Side-chain edits at the interface between a nanobody and the Rrp4 S1 domain

The starting design was a nanobody (VHH) modelled against the S1 motif domain of the exosome complex component Rrp4 from Thermofilum pendens. All structures and binding effects described here were computed, and none was measured.

Target sequence: GHIVVGKVVDIGFTSWEVDINSPYVAVLPVSEVTSRPVTISRNELSRILDVGDLILAKIVSFDLSKDPVLTIK

Starting nanobody: EVQLVESGGGLVQPGGSLRLSCAASGFTVSTSNMAWFRQAPGKEREFVAESYASDPIDYGASVVGRFTMSRDDSKNTVYLQMNSLRAEDTAVYYCAARVRVTPRRRRSYWGQGTLVTVSS

Here is the predicted structure of the unmutated complex.
Amino acid sequence: GHIVVGKVVDIGFTSWEVDINSPYVAVLPVSEVTSRPVTISRNELSRILDVGDLILAKIVSFDLSKDPVLTIK
Amino acid sequence: EVQLVESGGGLVQPGGSLRLSCAASGFTVSTSNMAWFRQAPGKEREFVAESYASDPIDYGASVVGRFTMSRDDSKNTVYLQMNSLRAEDTAVYYCAARVRVTPRRRRSYWGQGTLVTVSS
């Protein structure tokens, strides 16, 4: 996978949505950020990464029929 | 108009099983993040399961091995099969969706919820 710089633009159910300057917003699942169990809530996800944060991430999967998936591990 | 309608909740004995359904309209289930959450009285809403495209389904730790989420794309519907139910599974269960409204924007939609009571 390719390494990209992205900006967190929204918080989903169990993931962050990240702008990587692509036609579609990328998805960073919480499982690709930490191995520890995390209480899934918007408050807890925003404490880890919040809207506006810049990240360096690797593209784990790319399928033109769905969103790019990222990891920071 | 986006709508999510849950059904299948009810009263069940411990150890029993129940299947919840969520009928979706106004968007396509197969291209959306579909999720189940639950909220017990006095507690925060808890993640239960999430399905996206052909990815393996993610489960919350408290339900893994007992609950199975599935989709029927031809009916635009998602399901939650709940087995080996326990008193702590008592909650209002919500179907939720993150729906792509533009290529660069998604929005969250929630159903009204369906009550599951696990009690003798």

Residues are numbered sequentially along each chain, not by an antibody scheme. The binder's Ala35, Phe37, Ala96, Arg98 and Trp110 gathered around target Phe13, while its framework Phe47 lay against target Thr14 and Ile40. CDR2 reached target Thr14, Lys66 and Asp67. CDR3 touched target Tyr24, and its arginines formed salt bridges with target Asp10, Glu17, Asp19 and Asp67. Each round edited the working design, meaning the best binder up to that point.

1. The first round combined Glu50Thr in CDR2 with Ala96Leu and Arg98His in CDR3. Glu50 had hydrogen-bonded to target Thr14, Ala96 had touched target Phe13, and Arg98 had paired with target Asp10 and Glu17 while lying against Gly12 and Phe13. The result was predicted to be a far looser binder than the starting design and was discarded. No reliable pose emerged. Lost charge pairing or crowding around target Phe13 may have contributed, but the edits could not be separated.

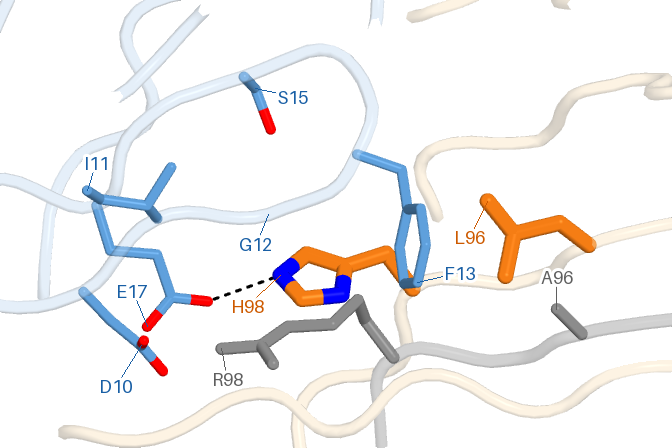
Arg98His and Ala96Leu are shown near target Asp10, Phe13 and Glu17, with old side chains gray, new ones orange and target residues blue. In every panel, a dashed line is a polar contact in that particular model; the description keeps to bonds found in a majority of the models.

2. Asp55Gly in CDR2 was made with Arg106Tyr and Ser108Arg in CDR3. Asp55 had formed a salt bridge with target Lys66, Arg106 had paired with target Glu17 and Asp67, and Ser108 had grazed target Phe13. The predicted effect on binding, judged against the working design, was a reduction, and the edits were dropped. The variant could not be placed with confidence, so the removal of salt bridges remained only a possible cause.

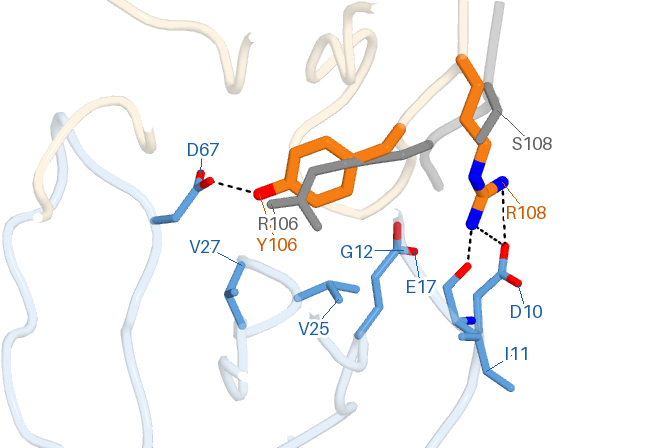
Arg106Tyr and Ser108Arg are shown with target Asp10, Glu17, Val25 and Asp67.

3. Pro56Tyr replaced a CDR2 proline that had no lasting contact with the target. The edit seemed to enhance predicted affinity and was carried forward. The tyrosine lay against target Pro29, Glu32 and Val69 and hydrogen-bonded to Ser31 and Glu32 in the target's short helix. Binder Glu50 and Tyr52 also gained hydrogen bonds to target Thr14, while Tyr52 and Asp55 let go of target Lys66. A large ring with a hydroxyl probably suited this partly nonpolar, partly polar patch, which proline had not engaged.

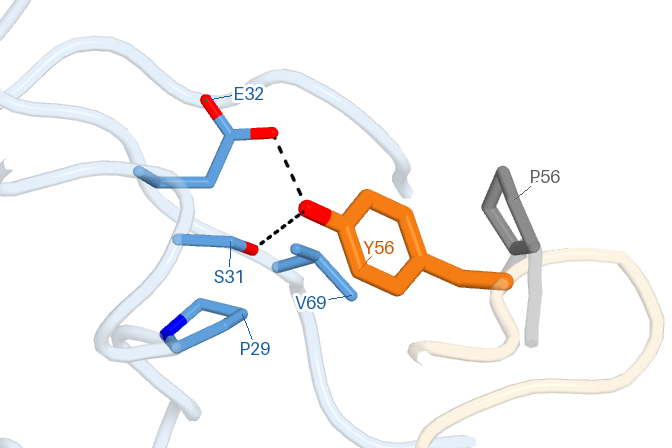
Pro56Tyr is shown with target Pro29, Ser31, Glu32 and Val69, with the old binder laid onto the new pose.

4. Ala53Thr in CDR2 accompanied Arg100His and Arg104Leu in CDR3. In the working design, Ala53 brushed target Lys66, Arg100 paired with target Asp67, and Arg104 no longer had a stable partner. Against the target, the edited form was predicted to perform better, and all three edits were kept. Thr53 touched target Asp63, His100 contacted target Tyr24 and hydrogen-bonded to Asp67, and Leu104 rested on target Tyr24. The added packing may have helped, although no single edit could be credited.

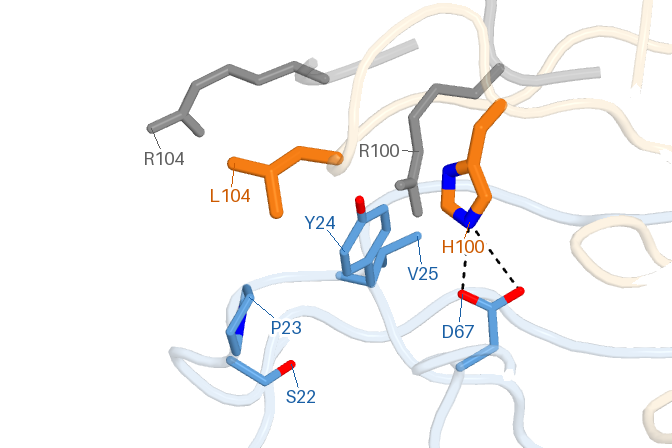
Arg100His and Arg104Leu are shown with target Tyr24, Val25 and Asp67.

5. Arg98Tyr exchanged the CDR3 arginine that paired with target Asp10 and Glu17 and lay along Gly12 and Phe13. In the prediction, the mutant looked like a large step backward, and it was set aside. Its pose was too uncertain to assign contacts. Tyrosine offered bulk without positive charge, which probably left the target's acidic side chains without a suitable partner.

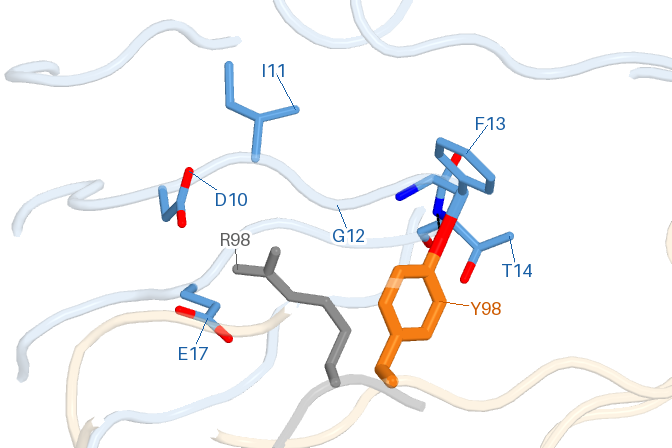
Arg98Tyr is shown with target Asp10, Gly12, Phe13 and Glu17.

6. Asn33Leu altered a CDR1 residue that only skimmed target Phe13 and Val27. The resulting nanobody was predicted to be a tighter binder than the working design and replaced it. Leu33 settled against Val27 on a target strand, where a hydrophobic side chain was presumably a better match than a polar amide.

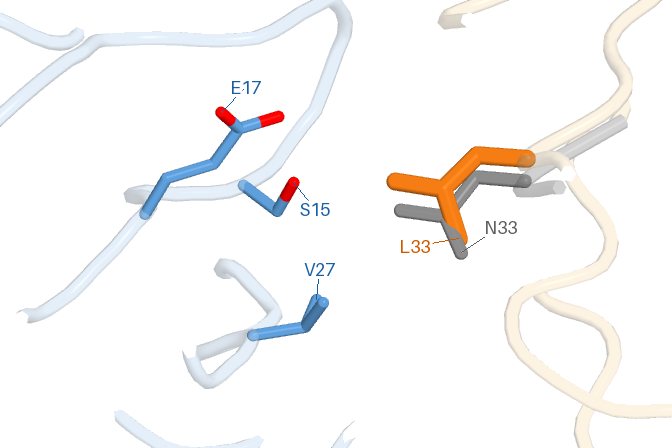
Asn33Leu is shown with target Ser15, Glu17 and Val27.

7. Asp58Tyr replaced a CDR2 aspartate that hydrogen-bonded to target Ser31. Its computed effect on binding, relative to the working design, was an improvement, and the edit was retained. Tyr58 gave up that bond and packed against target Thr14, Val30 and Ser31. The broad ring, spanning the target's loop and helix, apparently offered more than the small polar contact had.

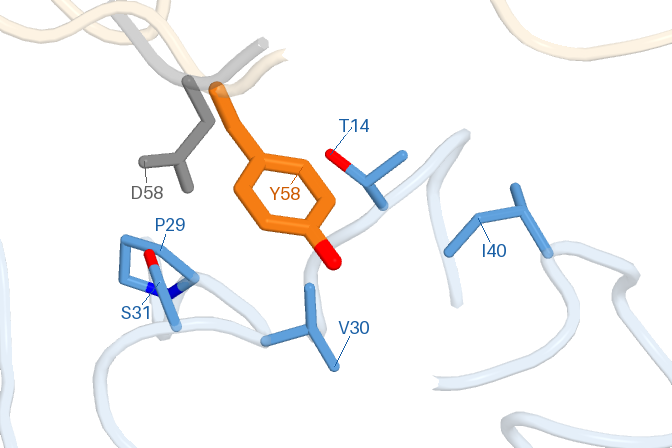
Asp58Tyr is shown with target Thr14, Val30, Ser31 and Ile40.

8. Leu104Gly removed the CDR3 side chain that now rested on target Tyr24 and Val25. The edit seemed to leave predicted affinity about intact, and the working design kept its leucine. Gly104 made only glancing contact with target Val25. This suggested that the leucine's packing contributed little, even though it had arrived in a favorable round.

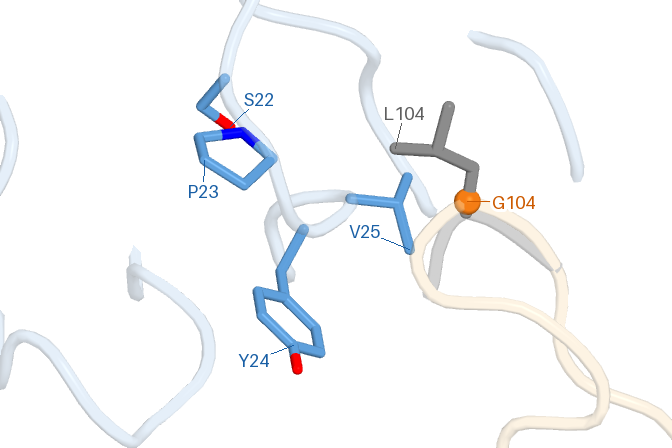
Leu104Gly is shown with target Ser22, Pro23, Tyr24 and Val25.

9. Leu33Thr, Tyr52Phe and Arg106Leu changed one residue in each CDR. Leu33 had touched target Val27, Tyr52 had hydrogen-bonded to target Thr14 and touched Pro29, and Arg106 had paired with target Glu17 and Asp67. This form was predicted to perform far worse than the working design and was not kept. Thr33 made no persistent contact, Phe52 lay against target Ser15, Val27 and Pro29, and Leu106 against target Glu17 and Val25. The new packing apparently did not make up for the lost interactions, but the share of each edit was unresolved.

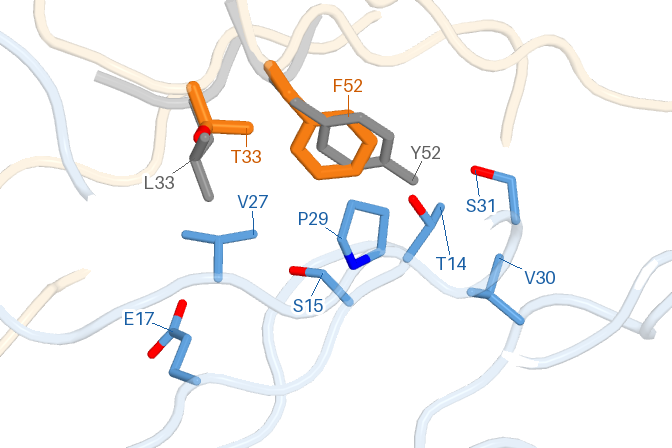
Tyr52Phe and Leu33Thr are shown with target Thr14, Ser15, Val27 and Pro29.

10. Arg98Ile put a branched hydrophobic residue in place of the arginine that engaged target Asp10, Glu17, Gly12 and Phe13. The modelled mutant looked like a major setback from the working design and was rejected. Again there was no dependable pose. Since neither an aromatic nor an aliphatic residue could stand in, arginine's charge and reach were the likely requirements.

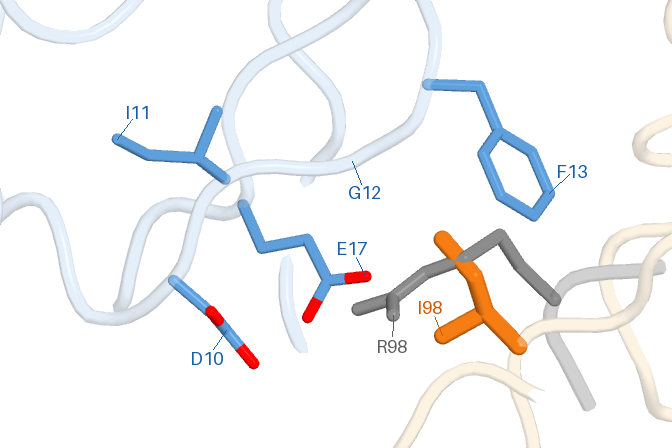
Arg98Ile is shown with target Asp10, Gly12, Phe13 and Glu17.

11. Tyr52Glu replaced the CDR2 tyrosine that touched target Pro29 and hydrogen-bonded to the backbone and side chain of target Thr14. The product was predicted to be a much looser binder than the working design and was discarded. Glu52 still touched target Pro29 but bonded instead to target Val30 and Ser31. Binder Leu33 lost target Val27, and binder Tyr56 lost its contact with target Pro29 and its bond to Ser31. The new hydrogen bonds probably could not offset the loss of the link to target Thr14 and the disturbance nearby.

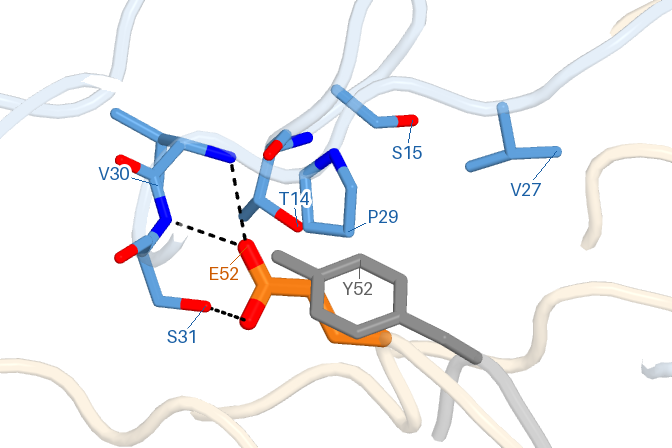
Tyr52Glu is shown with target Thr14, Pro29, Val30 and Ser31.

12. Ser30Ile changed a CDR1 serine with no consistent target contact. Judged against the working design, its predicted effect on binding was roughly neutral, and the serine stayed. The isoleucine also failed to engage the target, so its hydrophobic surface presumably had nothing to cover.

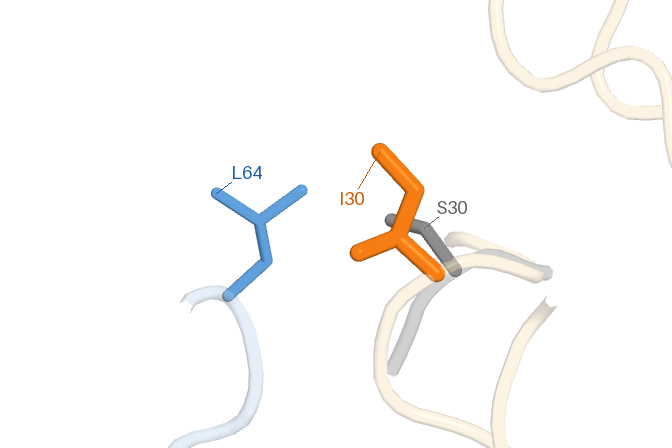
Ser30Ile is shown with target Leu64.

13. Arg106Thr shortened the CDR3 residue that formed salt bridges with target Glu17 and Asp67. The edit seemed to diminish predicted affinity sharply and was not adopted. Thr106 touched and hydrogen-bonded to target Glu17, but the salt bridges were gone. Contacts also shifted elsewhere: binder Tyr52 gained target Asp67 and Val69, while binder Leu33 lost target Val27. A short, neutral side chain was probably unable to serve both acidic residues, consistent with the earlier combined rounds that put tyrosine or leucine here.

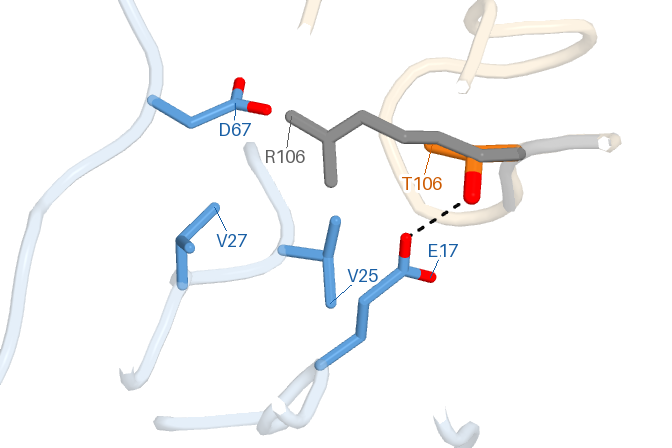
Arg106Thr is shown with target Glu17, Val25, Val27 and Asp67.

14. Tyr56Pro restored the original CDR2 proline, removing the tyrosine's contacts with target Pro29, Ser31 and Glu32. The reverted form was computed to perform far worse against the target than the working design, so the tyrosine remained. Pro56 found no stable partner, binder Tyr52 returned to target Lys66 and Asp67, and binder Leu33 lost target Val27. Tyr56 therefore appeared to support the surrounding interface as well as making contacts of its own.

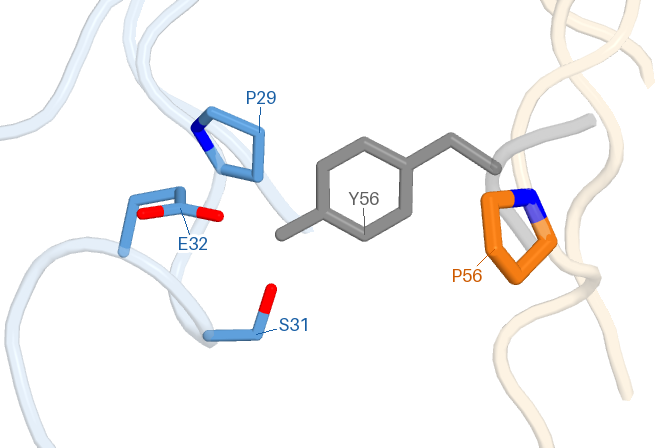
Tyr56Pro is shown with target Pro29, Ser31 and Glu32.

15. Glu50Val replaced the CDR2 glutamate that lay against target Phe13 and hydrogen-bonded to the backbone and side chain of target Thr14. Beside the working design, the mutant looked like a large step backward in predicted binding, and it was dropped. Val50 touched target Thr14 without bonding to it, and binder Tyr52 gained packing on that threonine while Tyr58 lost it. The target loop most likely needed a hydrogen-bond acceptor with glutamate's reach.

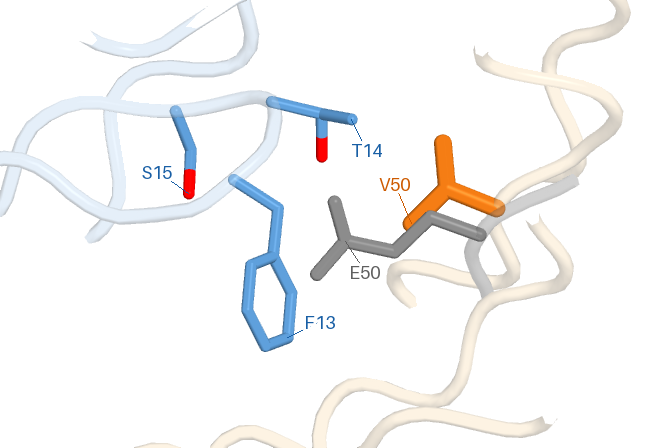
Glu50Val is shown with target Phe13, Thr14 and Ser15.

16. Ser30Arg put a long, positive side chain in place of the CDR1 serine, which had no regular partner on the target. The variant was predicted to bind about as tightly as the working design, which was left unchanged. Arg30 only grazed target Lys66. As with isoleucine, the position seemed too peripheral to matter much.

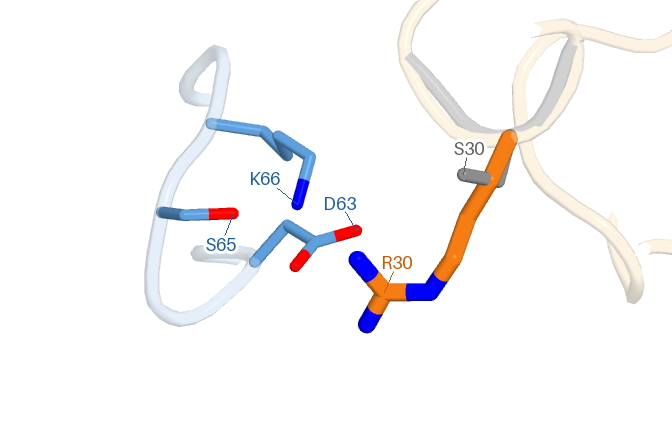
Ser30Arg is shown with target Asp63, Ser65 and Lys66.

The best design overall was the one reached in round 7, carrying Asn33Leu, Ala53Thr, Pro56Tyr, Asp58Tyr, Arg100His and Arg104Leu. It was predicted to bind far better than the starting design, and its interface was modelled with confidence.

Final nanobody: EVQLVESGGGLVQPGGSLRLSCAASGFTVSTSLMAWFRQAPGKEREFVAESYTSDYIYYGASVVGRFTMSRDDSKNTVYLQMNSLRAEDTAVYYCAARVHVTPLRRRSYWGQGTLVTVSS

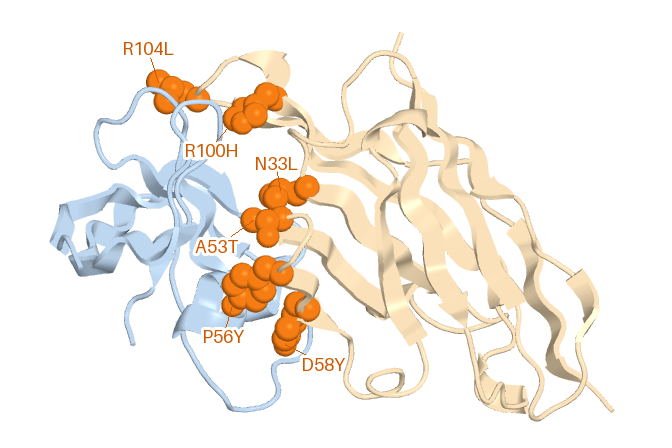
The final complex is shown with the target pale blue, the binder pale orange and the side chains that differ from the start as orange spheres.

Taken together, the predictions favored a binder with long, positive side chains facing the target's acidic residues: Arg98 for target Asp10 and Glu17, and Arg106 for target Glu17 and Asp67. They favored hydrogen bonds from binder Glu50 and Tyr52 to target Thr14, tyrosines at binder positions 56 and 58 against the short helix and its surroundings, and a hydrophobic Leu33 against target Val27. Binder Ala35, Phe37, Ala96 and Trp110 still surrounded target Phe13 in the final design, although none was tested alone, and neither were Thr53 and His100. Binder positions 30 and 104 tolerated the substitutions tried, without gain. The predictions argued against neutralizing either key arginine, returning position 56 to proline, or trading the hydrogen bonds to target Thr14 for nonpolar contact or for bonds elsewhere.